# Mutating a nanobody against a Helotiales YCII-related protein

The starting design is a nanobody facing a YCII-related domain-containing protein from Helotiales. All structures and binding changes here are predicted, not measured. Numbering is sequential along each chain rather than antibody-style.

Target: MAEQDASPLRKFESSKMQLEWIVLVEDFPGKELERLDVRHKHVEHVEPRLDPETGVYKMGGIFLHEAPKEGEAMKIRDVASVIKANSAEEALEEVKLDPYYTHGIWDPSTIKIFPFICAVRNPGGYHVRKP

Starting nanobody: QVQLVESGGGSVQAGGSLRLSCAASGYTYSIFAMAWFRQAPGKGDERVAVIDLDGGSTNYADSVKGRFTISQDNAKNTVYLQMNSLKPEDTALYYCASVSVRADYPVTVNWGQGTQVTVSS

Predicted structure:
Amino acid sequence: MAEQDASPLRKFESSKMQLEWIVLVEDFPGKELERLDVRHKHVEHVEPRLDPETGVYKMGGIFLHEAPKEGEAMKIRDVASVIKANSAEEALEEVKLDPYYTHGIWDPSTIKIFPFICAVRNPGGYHVRKP
Amino acid sequence: QVQLVESGGGSVQAGGSLRLSCAASGYTYSIFAMAWFRQAPGKGDERVAVIDLDGGSTNYADSVKGRFTISQDNAKNTVYLQMNSLKPEDTALYYCASVSVRADYPVTVNWGQGTQVTVSS
Repeated sequence: MAEQDASPLRKFESSKMQLEWIVLVEDFPGKELERLDVRHKHVEHVEPRLDPETGVYKMGGIFLHEAPKEGEAMKIRDVASVIKANSAEEALEEVKLDPYYTHGIWDPSTIKIFPFICAVRNPGGYHVRKP
Repeated sequence: QVQLVESGGGSVQAGGSLRLSCAASGYTYSIFAMAWFRQAPGKGDERVAVIDLDGGSTNYADSVKGRFTISQDNAKNTVYLQMNSLKPEDTALYYCASVSVRADYPVTVNWGQGTQVTVSS
């Protein structure tokens, strides 16, 4: 691996790189129907947070237990996101504002948040249909 | 580093009650959630009860709803699991977990060592 591009000795410079936080969270077991009922509120909450210039959500997705097969349901493990924030507490507050959290879908005992510096981000994403 | 110490386990006959305690100590961390898990012989871990310390919201596994109650001390660094109407299938090692936040560090789960609960018929 090229060491100079990923060197652990590289200094953090906020003018050149952005502090982000990787967030993982799981649903409580048996919340599938309640999740469907809340989904529209979650979408409304997240949508303004996706704005390329002002939004704090830089990536969203799911982790799977295994690679999916064509035509079969995905075996979802975690909800994952990358959030621009100045601290773990700030990232956690974003998680707590989500309707999935406030409606008891997400299990707070499963939350993991890690500081992250994104080295490469290509444009795209397959799902976001509209603004 | 948060340290968790469980207590209150023991042996009881079916239909009986026990109250478990989990005391958190260590440096000043902001604990926002605590949970009880159990591991029965030959089975994987089961998340039994969860409490959000920032409002008191609770959640329970279906297997214990109506029988177990998680609650917190007013000081917020101790949680309890009141276990009523105990059944032999509740026999397990019960351990607590906490999730804490500190500004520049990862948010991860801290685990206790556990306390044994044995329910005999």

CDR3 lies along the target's strand at I113–P115 and reaches its helix at A88–L92. CDR1 and CDR2 cover the target's F28, L92 and P108, while the binder's R47 and D54 form salt bridges with target D107 and K96, respectively.

## Design 1: V101P + D104N + P106R

Binder V101 rests on target A88, E89 and L92, D104 grazes W21 and N86, and P106 sits against F114 and P115. It would seem that these mutations leave predicted affinity far lower. No reliable pose emerges, perhaps because moving a proline reshapes CDR3.

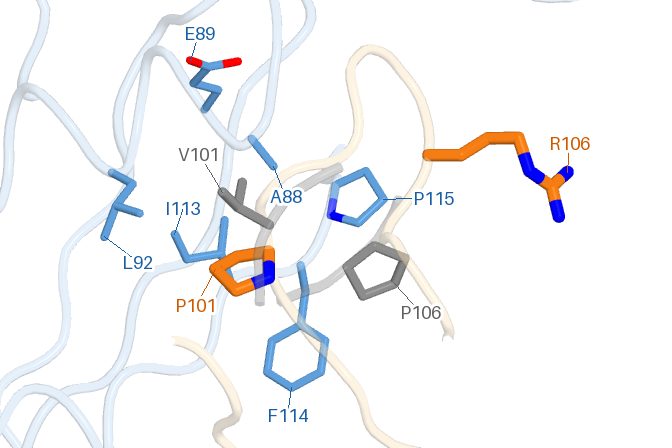
V101P and P106R near target L92, F114 and P115, with old side chains gray, new ones orange and target residues blue. Each close-up shows one of several predicted models, with close polar atoms joined by dashes; the description keeps to bonds found in a majority of the models.

## Design 2: D54E + N59I + P106D

Binder D54 pairs with target K96, N59 leans on F28, and P106 covers F114 and P115. What the trio produces is much weaker modelled binding. The placement is uncertain, but aspartate is plausibly a poor partner for those nonpolar rings.

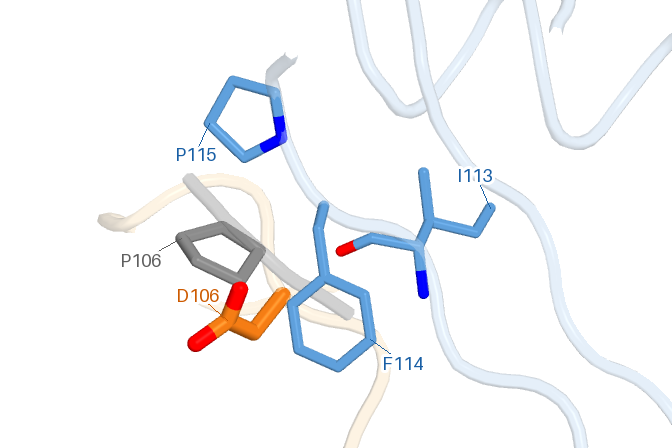
P106D beside target I113, F114 and P115.

## Design 3: V99D + D104N

Binder V99 contacts target S109, and D104 brushes W21 and N86. After these mutations, the binder is expected to show a large loss in affinity relative to the start. There is no dependable pose; burying a charge at 99 may be costly.

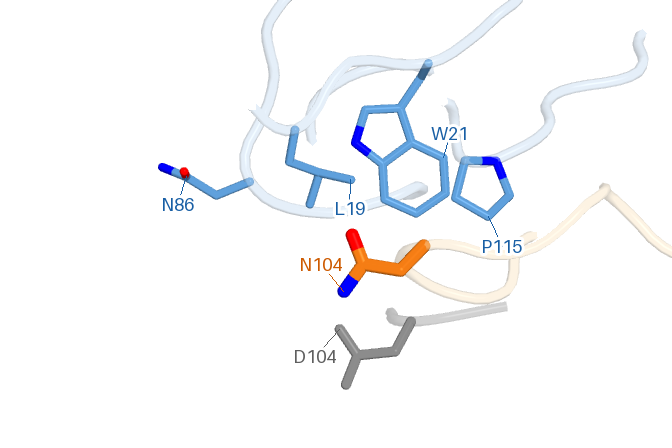
D104N, laid onto the earlier pose, near target W21 and N86.

## Design 4: A103G + D104M + Y105S

Binder A103 shares a backbone hydrogen bond with target A88, while D104 and Y105 skim W21 and its surroundings. In silico, this set should raise affinity, and it becomes the best design so far.

G103 keeps the A88 bond and adds one to target E89. M104 lightly touches a wider patch, now including target L19, S87 and P115, while S105 stays peripheral. Glycine's flexibility may settle the loop against the helix, though no mutation is tested alone.

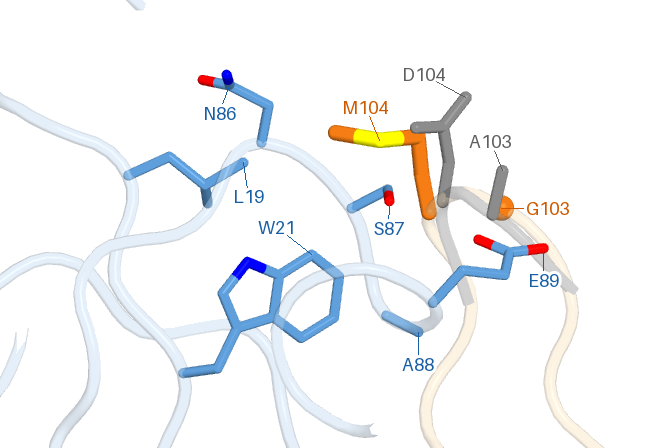
A103G and D104M near target W21, A88 and E89.

## Design 5: F32H + N59G + V99L

Binder F32 nestles against target L92 and I111, N59 against F28, and V99 against S109. With these three changed, the predicted outcome is a steep decline from design 4. No convincing pose remains, possibly because histidine and glycine give up nonpolar contact.

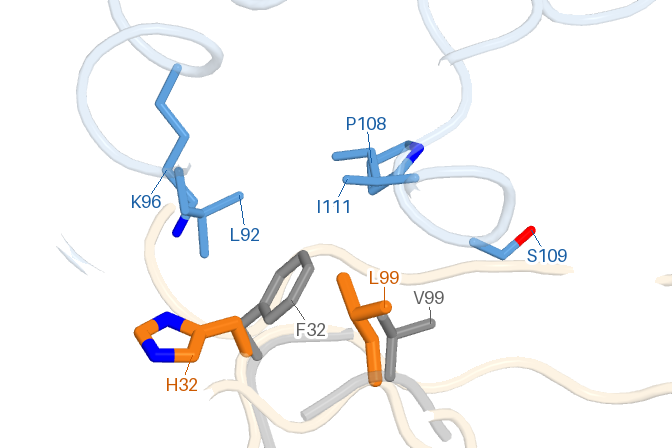
F32H and V99L near target L92, S109 and I111.

## Design 6: F32L + S105T

Binder F32 covers target L92 and I111, whereas S105 hardly reaches W21 and A88. Assuming the binder acquires both mutations, the modelled complex is far less stable than design 4's. Its geometry is unresolved, but leucine may not replace a broad aromatic face.

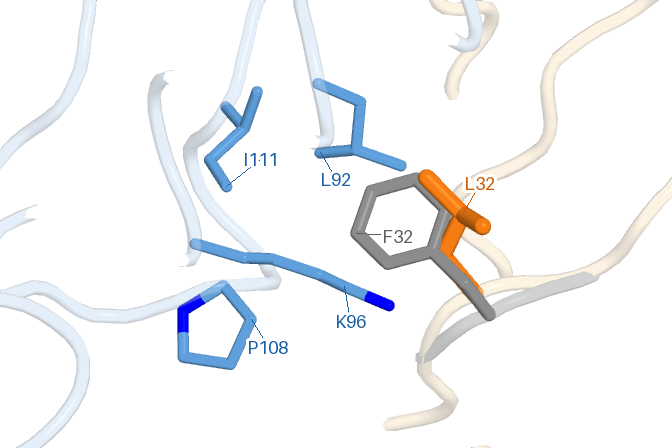
F32L, laid onto the earlier pose, near target L92 and I111.

## Design 7: A33V + S100T + M104T

Binder A33 touches target P108, S100 has no lasting partner, and M104 skims the patch around W21. These mutations seem to leave predicted affinity below design 4's.

V33 reaches target S109 as well as P108, T100 stays free, and T104 only grazes W21 and P115. Branched side chains might crowd the site or strain the loops, but the contacts do not settle it.

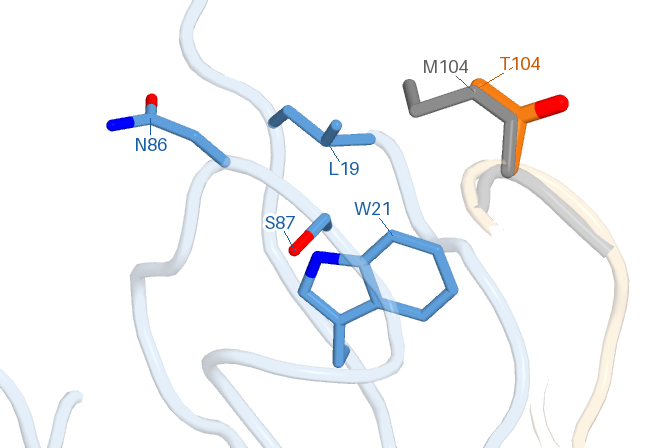
M104T near target L19, W21, N86 and S87.

## Design 8: D54Y + N59L + S105W

Binder D54 pairs with target K96, N59 meets F28, and S105 lies near W21 and A88. The computed result is much weaker binding than design 4's. No trustworthy pose appears; tyrosine cannot keep the salt bridge, and the added bulk may not fit.

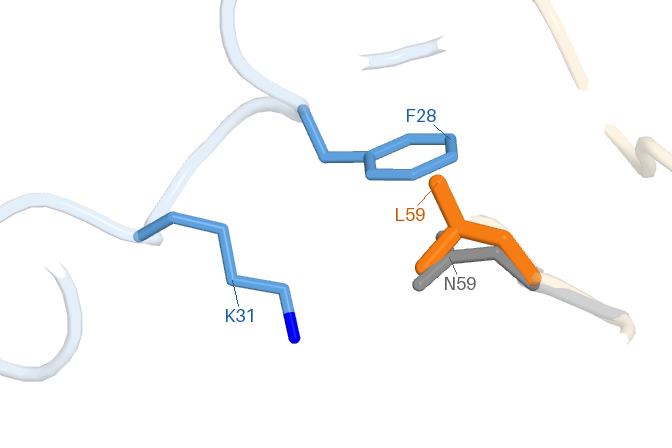
N59L, laid onto the earlier pose, beside target F28 and K31.

## Design 9: D54Y + N59Y + V109A

Binder D54 and N59 engage target K96 and F28, and V109 just reaches target S109. After these mutations, expect a large affinity loss relative to design 4. Again the pose is unreliable. Sharing changes at 54 and 59 with design 8 makes CDR2 a suspect.

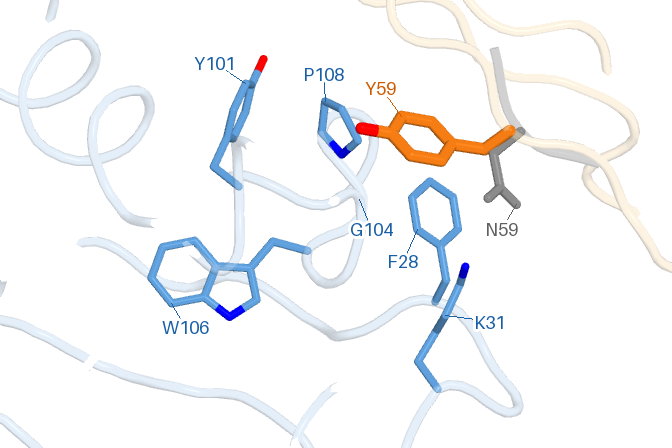
N59Y near target F28, K31 and Y101.

## Design 10: V101S + P106K

Binder V101 lies on the target's A88–L92 helix, and P106 on F114 and P115. In silico, this pair should lower affinity sharply from design 4. No firm placement results, probably because two nonpolar contacts become polar.

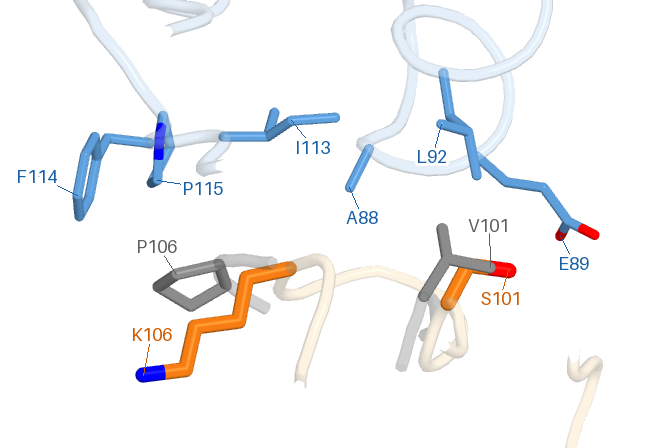
V101S and P106K near target L92, F114 and P115.

## Design 11: V99N + R102Q

Binder V99 rests on target S109, and R102 brushes E89. With both changed, the predicted outcome is an improvement over design 4, making this the best design so far.

N99 keeps the contact and hydrogen-bonds to the backbone of target S109, while Q102 remains marginal. A neutral amide can donate a bond that valine and charged aspartate cannot, a likely benefit, though R102Q may contribute.

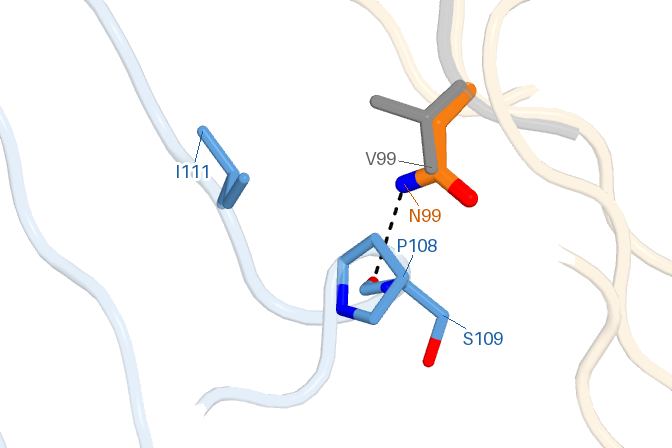
V99N beside target P108, S109 and I111.

## Design 12: A35Q + N59L + N99Y

Binder A35 grazes target S109, N99 bonds to its backbone, and N59 contacts F28. Assuming these mutations, the predicted complex is much less stable than design 11's. The pose is uncertain; two larger residues may overfill the space around target S109.

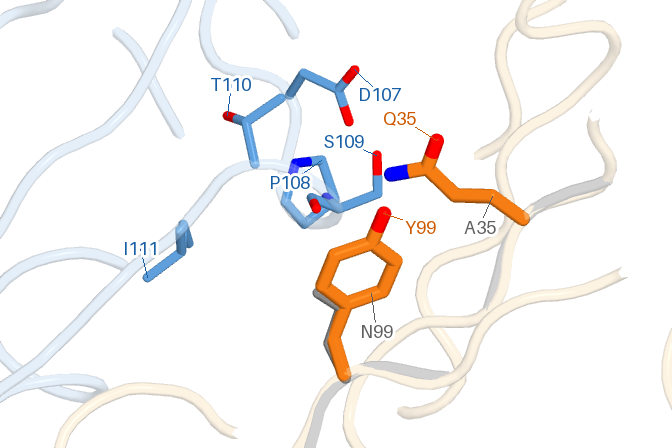
N99Y and A35Q, laid onto the earlier pose, near target P108 and S109.

## Design 13: F32M + V107L

Binder F32 meets target L92 and I111. V107 lies against target K112 and I113, pairing backbones with the latter. The mutations appear to leave modelled affinity far below design 11's. With no credible pose, one can only suspect that shape matters, since both replacements are hydrophobic.

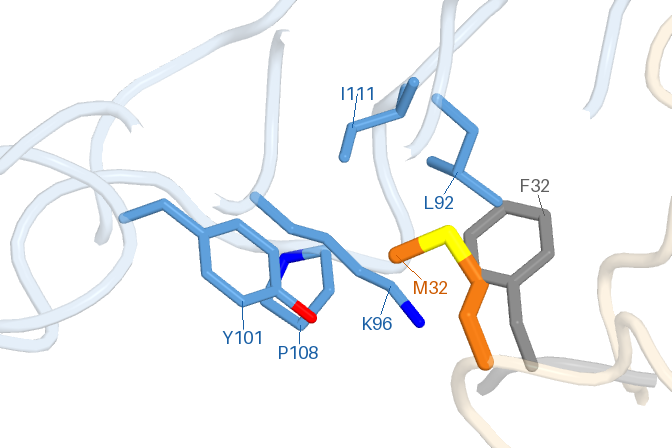
F32M near target L92, P108 and I111.

## Design 14: F32L + G103Y + S105T

Binder F32 sits on target L92 and I111, G103 bonds to A88 and E89, and S105 is peripheral. What these mutations produce is far weaker predicted binding than design 11's.

L32 keeps its partners and T105 makes only glancing contacts. Y103 leans on target S87 and retains the E89 bond but loses the A88 bond. Binder N99 and M104 also lose packing on target S109 and S87, respectively. Tyrosine may displace the loop, although the other two mutations already fared badly in design 6.

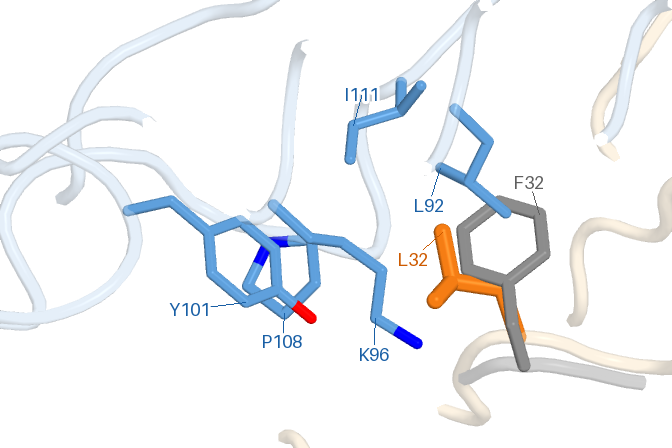
F32L near target L92, P108 and I111.

## Design 15: D52V + N99Y + P106Y

Binder D52 hydrogen-bonds to target Y101, N99 to the S109 backbone, and P106 covers F114 and P115. After these mutations, a large affinity loss relative to design 11 is predicted. No clear pose survives, plausibly because two bonding side chains and a loop-stiffening proline go together.

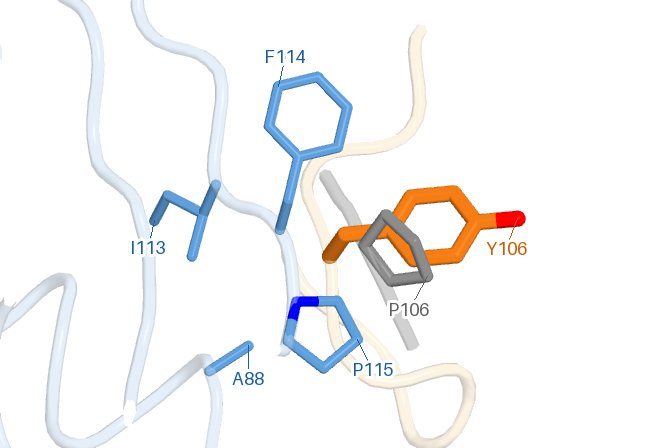
P106Y beside target I113, F114 and P115.

## Design 16: Y29S + M104N + V109L

Binder Y29 and V109 have no stable partners in design 11, where M104 rests on target W21 and S87. In silico, this set should raise affinity, and it replaces design 11.

L109 now reaches target S109, while binder N99 stops packing there and F32 gains target P108. S29 stays free, and N104 only brushes target W21 and P115. Leucine's extra reach may help. N104 also appeared in designs 1 and 3, suggesting their other mutations drove those losses.

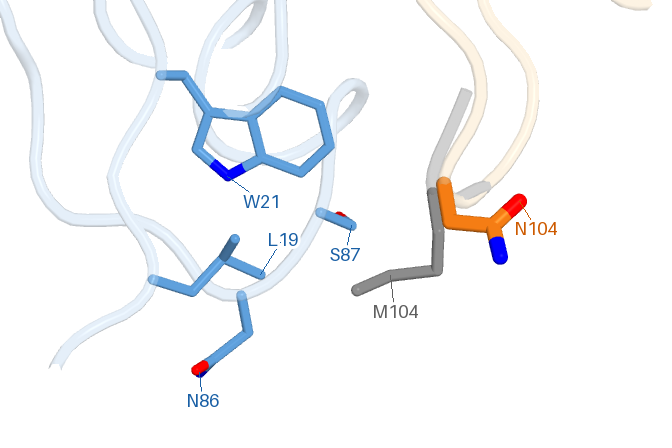
M104N near target L19, W21, N86 and S87.

## What the target wants

Design 16 is the overall best, predicted to bind far better than the start, with a confidently modelled interface. It carries Y29S + V99N + R102Q + A103G + D104N + Y105S + V109L.

Final nanobody: QVQLVESGGGSVQAGGSLRLSCAASGYTSSIFAMAWFRQAPGKGDERVAVIDLDGGSTNYADSVKGRFTISQDNAKNTVYLQMNSLKPEDTALYYCASNSVQGNSPVTLNWGQGTQVTVSS

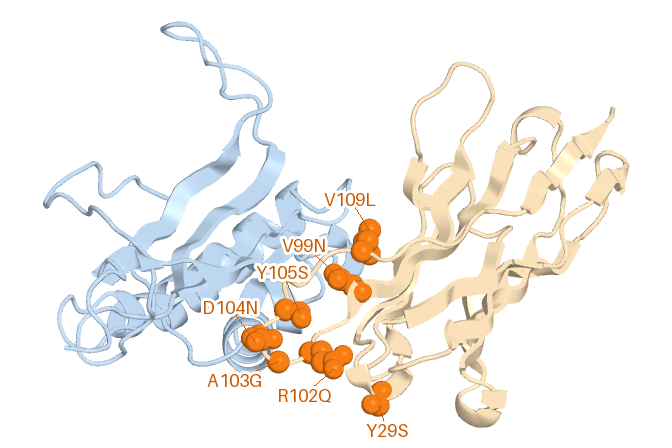
The whole final complex, target pale blue and binder pale orange, with side chains that differ from the start as orange spheres.

The predictions favor keeping the binder's nonpolar core: aromatic F32 on target L92, P108 and I111, compact V101 on the helix, P106 on F114 and P115, and V107 paired with I113. They also retain binder R47 against target D107, D52 bonded to Y101, V50 and N59 on F28, and T108 on F114. Binder D54's salt bridge is absent from the final interface, so its role is uncertain.

Around the target's P108–I111 stretch, they favor small A33, nonpolar L109 and a neutral hydrogen-bond donor at binder 99, where asparagine ends up bonding to the backbones of target P108 and I111. Glycine suits binder 103, whose backbone meets target A88 and E89.

They disfavor bulk at 99 and 103, charge at 99 and 106, and replacing F32, N59, V101 or P106. Since every mutation came with others, these preferences remain inferences.